The starting design is an 81-residue minibinder that rests its second helix against a DUF4258 domain-containing protein from Terriglobia.

Target sequence: MNRRLSKQEAQKLLRYCAENGVVEPHPHFLSALRDDGLDLLDAMPVLKSGIVYDEPEFDVRFRQWRYKVEGKESGGRWLMIVFTFRADDETLLITAYLKAAGGRRG

Starting binder: MSEVLKEYFKREGSSRSVSFTLNGGNIRESLGPEYPEEEIERSIEDLARSLVRLFKLNGYEVSEEEVKEIMRERVREARSQ

Predicted structure:
């Protein structure tokens, strides 16, 4: 998908993908989770209930819009996930990182 | 091998399960030729660990090695095309 989505559209579509579509974890995403002691199941609550606060960012190298969602992972820590969409029902999870203190990045 | 494993690998997503499309086409798109074999194997290890945990939460005890082998076979099938 090459169209830029609004923050609200990306949040809703991500939730749809996680509940009804396809979630594809990139190898780097899985590695980043492992380095933080997390796995894919820990990240699922963020996909289903997280909030997209940041504006979309265009990656010129790969010609794709990227989005960020954040929320509490299963263990209660605040997780940021970078993602994009391959199709209207398919999300690619690119990377993740823990944030200090829950909520907005300072 | 296990009928439980075969069923979960083909399930549609739900609010209580991780939905993975582990068919040959999907793996080839995400974990295909553009990724080093080492990265693909690392991803299989990470995903298998997650799936074993999911099965255990649903009351099923499955072998991590069995899950990994299913995934490796799917990757091999995808790359042979």
């Amino acid at each position: 998908m090459n169209r830029r989505l609004s923050k609200q559209e990306a949040q809703k579509l991500l939730r749809y993908c996680a509940e009804n579509g396809v979630v594809e974890p990139h190898p780097h995403f899985l590695s980043a989770l492992r380095d933080d002691g997390l796995d894919l199941l820990d990240a699922m609550p963020v996909l289903k209930s997280g909030i997209v606060y940041d504006e979309p960012e265009f990656d010129v190298r790969f010609r794709q819009w990227r989005y960020k969602v954040e929320g509490k992972e299963s263990g209660g820590r605040w997780l940021m996930i970078v993602f994009t969409f391959r199709a209207d029902d398919e999300t690619l999870l690119i990377t993740a990182y823990l944030k200090a203190a829950g909520g907005r990045r300072g | 091998m296990s009928e439980v494993l075969k069923e979960y690998f083909k399930r549609e997503g739900s609010s209580r399960s991780v939905s993975f499309t582990l068919n040959g086409g999907n793996i080839r798109e995400s974990l295909g030729p553009e990724y080093p074999e080492e990265e693909i194997e690392r991803s299989i290890e990470d995903l298998a660990r997650s799936l074993v945990r999911l099965f255990k939460l649903n009351g099923y005890e499955v072998s991590e090695e069995e899950v990994k082998e299913i995934m490796r076979e799917r990757v091999r099938e995808a790359r042979s095309q």

All structures and binding outcomes here are computed predictions, with no assay behind them.

Along that helix, the binder's Ser43 lies against target Pro27, and its Asp46 and Leu47 meet target Leu30. Binder Ser50 hydrogen-bonds to the backbone of target Leu40, while binder Arg53 and Leu54 cover target Leu41. Salt bridges join binder Asp46 to target Arg34, and binder Arg53 to target Asp39 and Asp42. In the preceding loop, Ser30 hydrogen-bonds to target Glu24, and Tyr35 leans on target His26 and Pro27.

Substitutions always refer to the binder. Each variant is made from and compared with the current lead, initially this design.

## Position 15

Ser15, a loop residue with no lasting target contact, changes to Leu. Predicted affinity holds about level, and the substitution is not kept. The leucine finds no partner either, although binder Asn26 now touches target Val22.

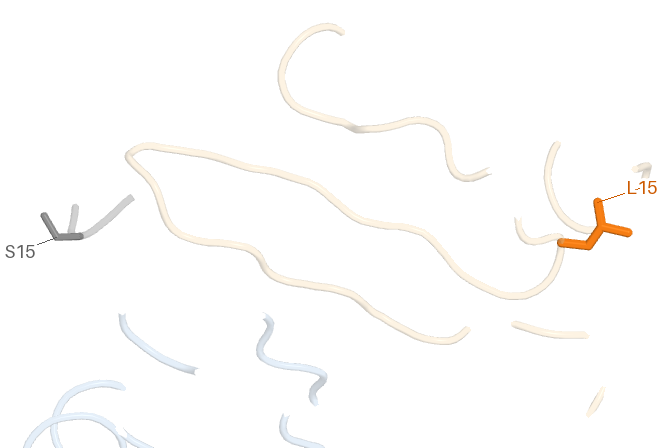
Ser15 to Leu, with the old binder overlaid on the new pose, the old side chain gray and the new orange; target residues, otherwise blue, are too distant to appear. These views use one predicted model apiece and draw its polar contacts as dashes; the text follows the consensus of the predictions, so the two can differ.

## Positions 31, 35 and 50

This variant combines Leu31 to Phe, Tyr35 to Ser and Ser50 to Lys. Leu31 has no stable partner, Tyr35 touches target His26 and Pro27, and Ser50 meets target Asp39 and Leu40. Predicted affinity decreases, and no reliable binding pose emerges. Losing the ring or crowding the serine's site could be responsible.

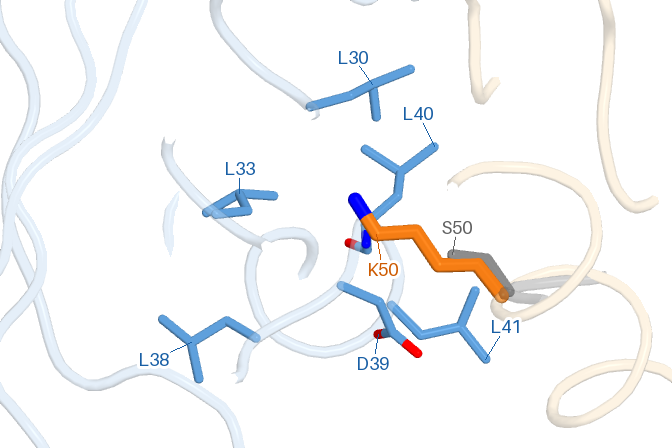
Ser50 to Lys, overlaid on the earlier pose near target Leu30, Asp39, Leu40 and Leu41.

## Position 49

Arg49 to Gln replaces a helix residue that only grazes target Arg34. There is little change in predicted affinity, so the current lead stays. Glutamine makes no persistent contact, suggesting that the two neighbouring positive charges cost little.

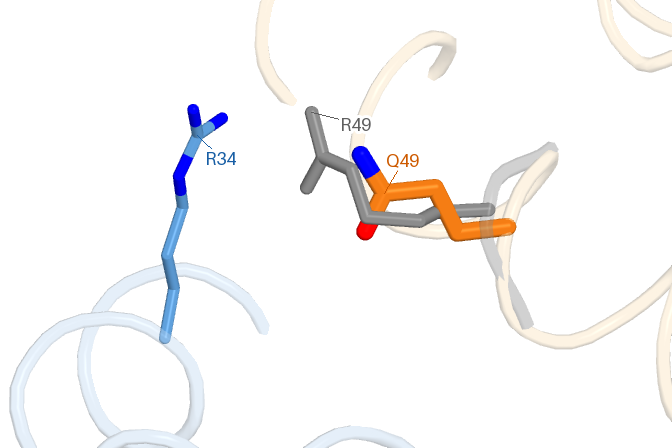
Arg49 to Gln beside target Arg34.

## Positions 46, 47 and 54

Asp46 to Glu, Leu47 to Lys and Leu54 to His alter the helix face that meets target Leu30, Arg34 and Leu41. Predicted affinity decreases, and the binder cannot be placed with confidence. Polar replacements plausibly suit the target's leucines poorly, though the three effects cannot be separated.

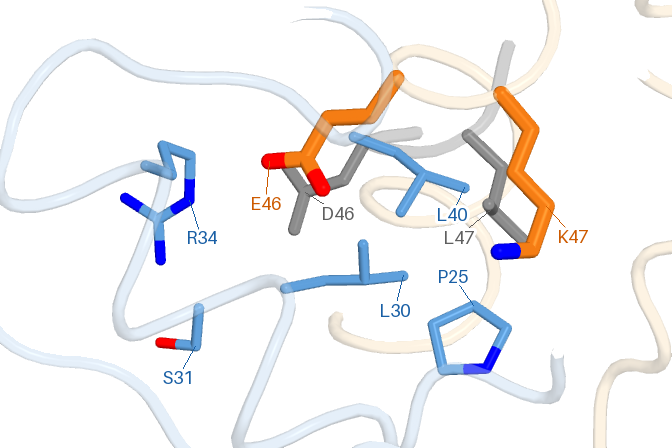
Asp46 to Glu and Leu47 to Lys, with target Leu30, Arg34 and Leu40.

## Positions 31, 53 and 54

Leu31 to Ile, away from the contacts, accompanies Arg53 to Asn and Leu54 to Val. Both helix residues touch target Leu41, and the arginine pairs with target Asp39 and Asp42. The result is a decrease in predicted affinity, with an uncertain pose. Neutral asparagine cannot form those salt bridges, and shorter side chains may leave target Leu41 less covered.

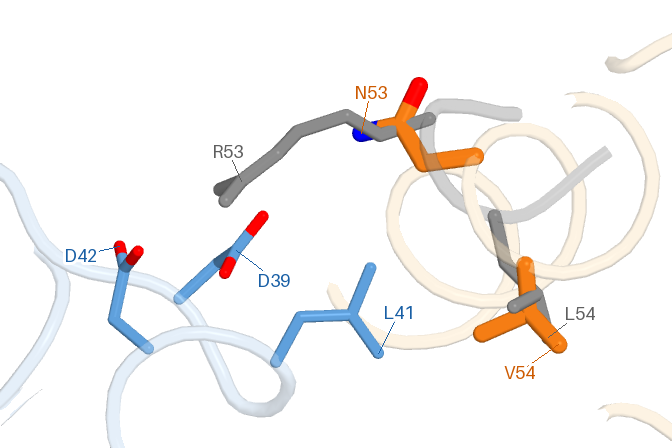
Arg53 to Asn and Leu54 to Val, with target Asp39, Leu41 and Asp42.

## Position 54

Leu54 to Tyr changes a helix residue lying on target Leu41. Predicted affinity increases sharply, and this variant becomes the current lead.

Tyrosine keeps the same partner, perhaps covering it more fully with its broad ring. Elsewhere, binder Asn26 gains a hydrogen bond to the backbone of target Gly21, binder Ile27 reaches target Met44, and binder Glu29 meets target Pro25. Binder Ser43 leaves target Pro27. Part of the benefit may therefore come from the binder settling its second strand against the target.

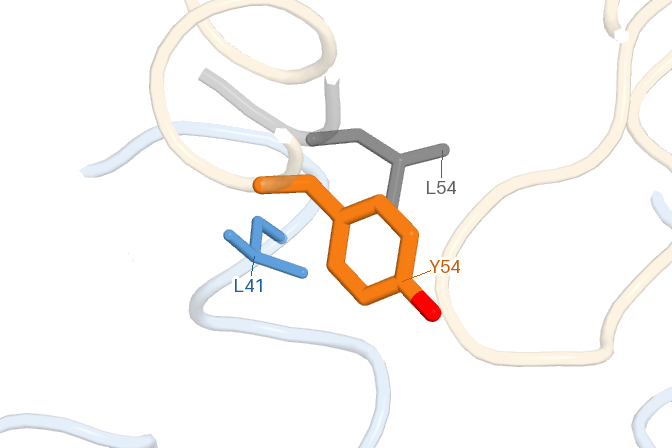
Leu54 to Tyr beside target Leu41.

## Positions 28, 29 and 49

The substitutions are Arg28 to Glu, Glu29 to Asp and Arg49 to Lys. In the current lead, Arg28 on the second strand touches target Val22, pairs backbones with target Val23 and forms a salt bridge to target Glu90. Glu29 meets target Pro25, and Arg49 skims target Asp39.

Predicted affinity decreases steeply. The binder adopts a different pose, with Glu28 and Asp29 only brushing target Phe62, and Asp29 also target Arg86. Reversing the charge opposite target Glu90 is a likely contributor, though it is not tested alone.

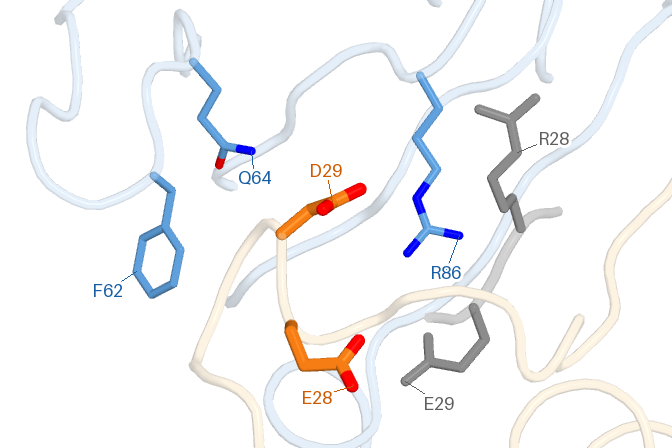
Arg28 to Glu and Glu29 to Asp near target Phe62, Gln64 and Arg86, with the old binder overlaid on the new pose.

## Positions 14, 24 and 27

Ser14 to Tyr and Gly24 to Pro change loop residues with little or no target contact. With them, Ile27 to Phe changes a strand residue nestled among target Val23, Pro25, Leu40 and Met44. Predicted affinity decreases.

The pose shifts, leaving Phe27 on target Glu24 and Pro25. Tyr14 reaches target Val22 and binder Glu29 pairs with target Arg86, but hydrogen bonds to target Gly21 and Lys48 disappear. The ring may fit the isoleucine's site poorly, or proline may restrict the turn.

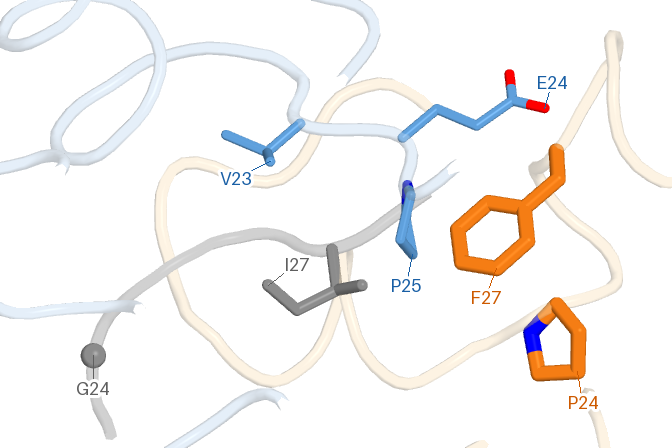
Ile27 to Phe and Gly24 to Pro, with target Val23, Glu24 and Pro25 and the old binder overlaid on the new pose.

## Positions 25, 26 and 30

This variant carries Gly25 to Ile, Asn26 to Leu and Ser30 to Pro. Gly25 scarcely reaches target Ala18 and Met44, Asn26 hydrogen-bonds to the target backbone at Gly21 and Val23, and Ser30 bonds to target Glu24. Predicted affinity increases, and all three join Tyr54 in the current lead.

Ile25 sits among target Ala18, Val23, Met44 and Lys48. Leu26 keeps the backbone pairing with target Val23 and covers target Val22, while Pro30 meets target Pro27. Binder Leu22 also gains target Met44, and binder Arg28 adds a salt bridge to target Glu24. The added nonpolar burial probably outweighs the lost hydrogen bonds.

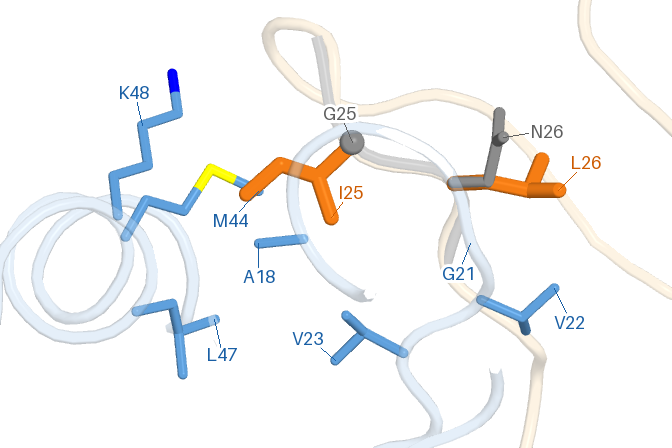
Gly25 to Ile and Asn26 to Leu, with target Ala18, Val22, Val23, Met44 and Lys48.

## Positions 22, 25 and 47

Leu22 to Met, Ile25 to Leu and Leu47 to Gln come together. Leu22, on the first strand, touches target Leu40, Leu41 and Met44, Ile25 reaches target Val23 and its neighbours, and Leu47 meets target Leu30. A decrease in predicted affinity follows. Met22 and Gln47 retain those partners, but Leu25 loses target Val23, and binder Leu26 slips off target Val22. Altered branching on the strand or a polar amide against target Leu30 could explain it.

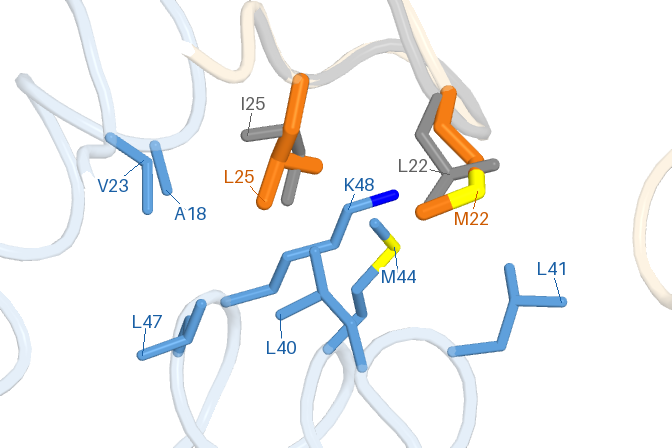
Ile25 to Leu and Leu22 to Met, with target Ala18, Val23, Leu40, Leu41 and Met44.

## Positions 25, 35 and 39

Ile25 to Met changes the residue beside target Val23 and Met44, while Tyr35 to Val and Glu39 to Tyr change two that touch target Pro27. Predicted affinity decreases. Met25 trades target Lys48 for target Leu47, and Tyr39 stays on the proline, but Val35 loses its hold on the target. Binder Ile27 also leaves target Met44, and binder Arg28 leaves target Glu24, so the cost may be spread across several sites.

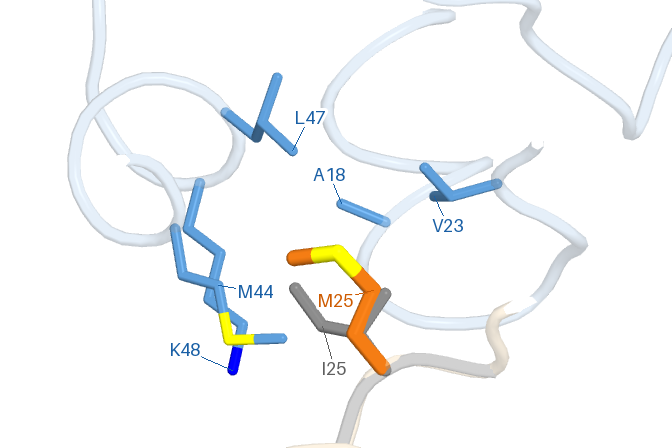
Ile25 to Met among target Ala18, Val23, Met44, Leu47 and Lys48.

## Position 23

Asn23 to Gly alters a loop residue whose backbone hydrogen-bonds to target Lys48. Predicted affinity is essentially unchanged, and the current lead keeps Asn23. Glycine makes the same bond, which needs no side chain.

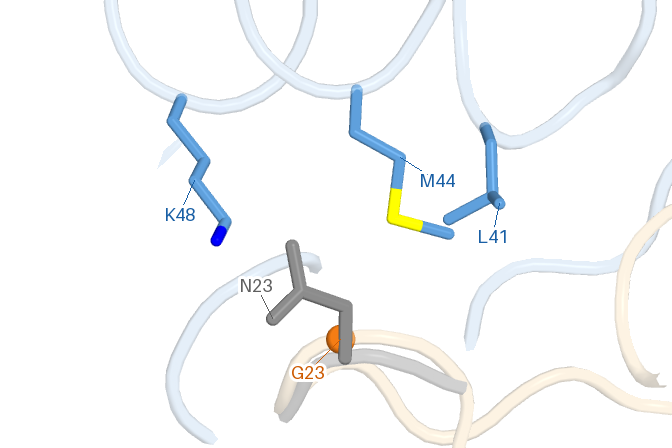
Asn23 to Gly near target Leu41, Met44 and Lys48.

## Position 26

Leu26 to Asp replaces the side chain covering target Val22. Predicted affinity decreases. The backbone bond to target Val23 survives, but the side-chain contact is gone, suggesting that nonpolar cover here adds to what strand pairing provides.

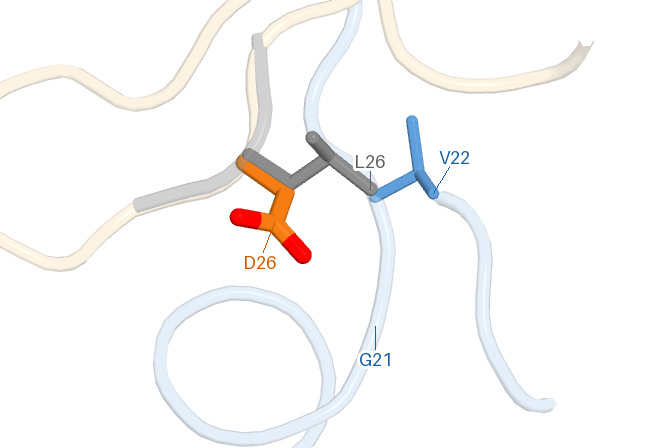
Leu26 to Asp beside target Gly21 and Val22.

## Positions 26, 28 and 54

Leu26 to Ile, Arg28 to Lys and Tyr54 to Val involve, respectively, the contact with target Val22, the salt bridges to target Glu24 and Glu90, and the cover on target Leu41. Predicted affinity decreases greatly. Most contacts persist, although Lys28 bridges only to target Glu90 and binder Ser50 leaves target Asp39. Lysine may be less able to span two carboxylates, and valine offers much less surface than tyrosine.

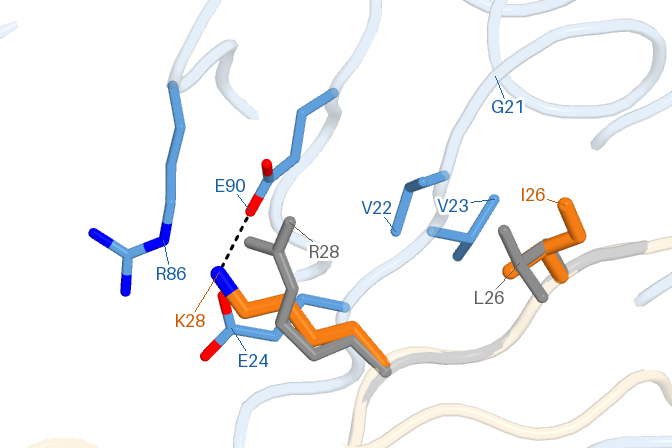
Arg28 to Lys and Leu26 to Ile, with target Val22, Glu24, Arg86 and Glu90.

## Positions 22, 27 and 49

Leu22 to Trp and Ile27 to Tyr change strand residues that share target Leu40 and Met44, while Arg49 to Ile changes one that grazes target Arg34. There is a large decrease in predicted affinity. Trp22 keeps its partners and Ile49 remains peripheral, but Tyr27 misses target Met44, and binder Asn23 loses its bond to target Lys48. The rings may be too bulky, though these modest contact changes do not fully explain the drop.

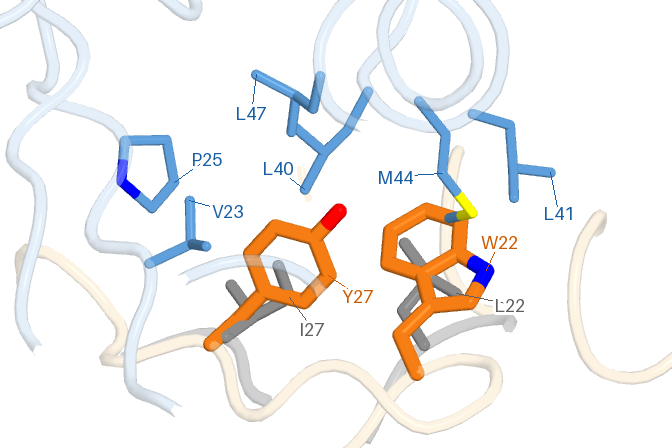
Ile27 to Tyr and Leu22 to Trp, with target Val23, Pro25, Leu40, Leu41 and Met44.

## Positions 27, 28 and 50

This variant has Ile27 to Trp, Arg28 to Tyr and Ser50 to Trp. Ile27 occupies the nonpolar patch around target Val23, Arg28 pairs with target Glu24 and Glu90, and Ser50 bonds to the backbone of target Leu40. Predicted affinity decreases markedly, and no dependable pose is found. Crowding and the loss of a positive charge are both plausible causes.

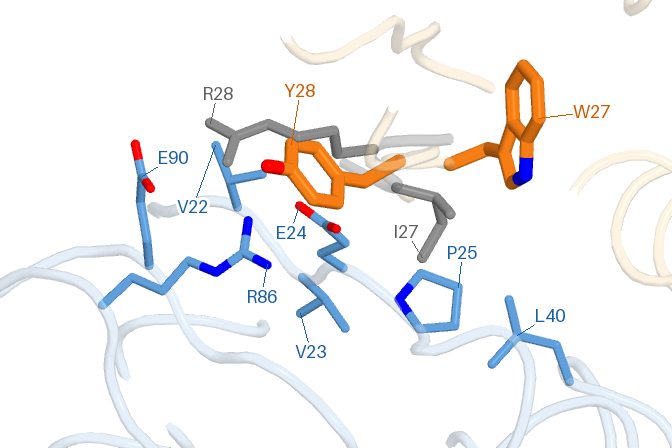
Arg28 to Tyr and Ile27 to Trp, overlaid on the earlier pose near target Val23, Glu24, Leu40 and Glu90.

## The resulting design

The best design carries Gly25 to Ile, Asn26 to Leu, Ser30 to Pro and Leu54 to Tyr. Its predicted affinity is far above that of the start, and its interface is modelled with confidence.

Final binder: MSEVLKEYFKREGSSRSVSFTLNGILIREPLGPEYPEEEIERSIEDLARSLVRYFKLNGYEVSEEEVKEIMRERVREARSQ

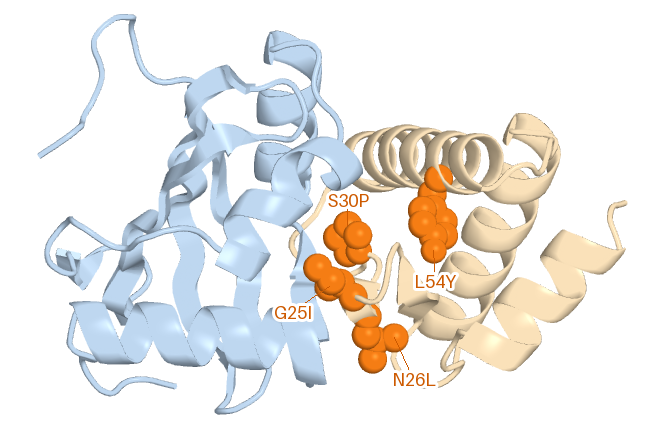
The final complex, with the target pale blue, the binder pale orange and the side chains changed from the start as orange spheres.

The predictions favor a binder that pairs a strand with the target backbone at Val23 and surrounds that pairing with aliphatic side chains. Binder Leu22, Ile25 and Ile27 share the patch around target Met44, and binder Leu26 covers target Val22. Arginine at binder position 28 reaches both target Glu24 and Glu90, while binder Pro30 and Tyr35 lie against target Pro27.

On the binder's helix, the clearest evidence supports tyrosine at position 54, over target Leu41. The favored design also retains nonpolar Leu47, small Ser50, and Asp46 and Arg53 facing opposite charges, although these are only tested in combination. Binder positions 15, 23 and 49 tolerate the single substitutions tried. The predictions argue against aspartate at binder position 26 and, less directly, against aromatic rings at 27, replacing the arginine at 28, large residues at 50, and small ones at 35 or 54.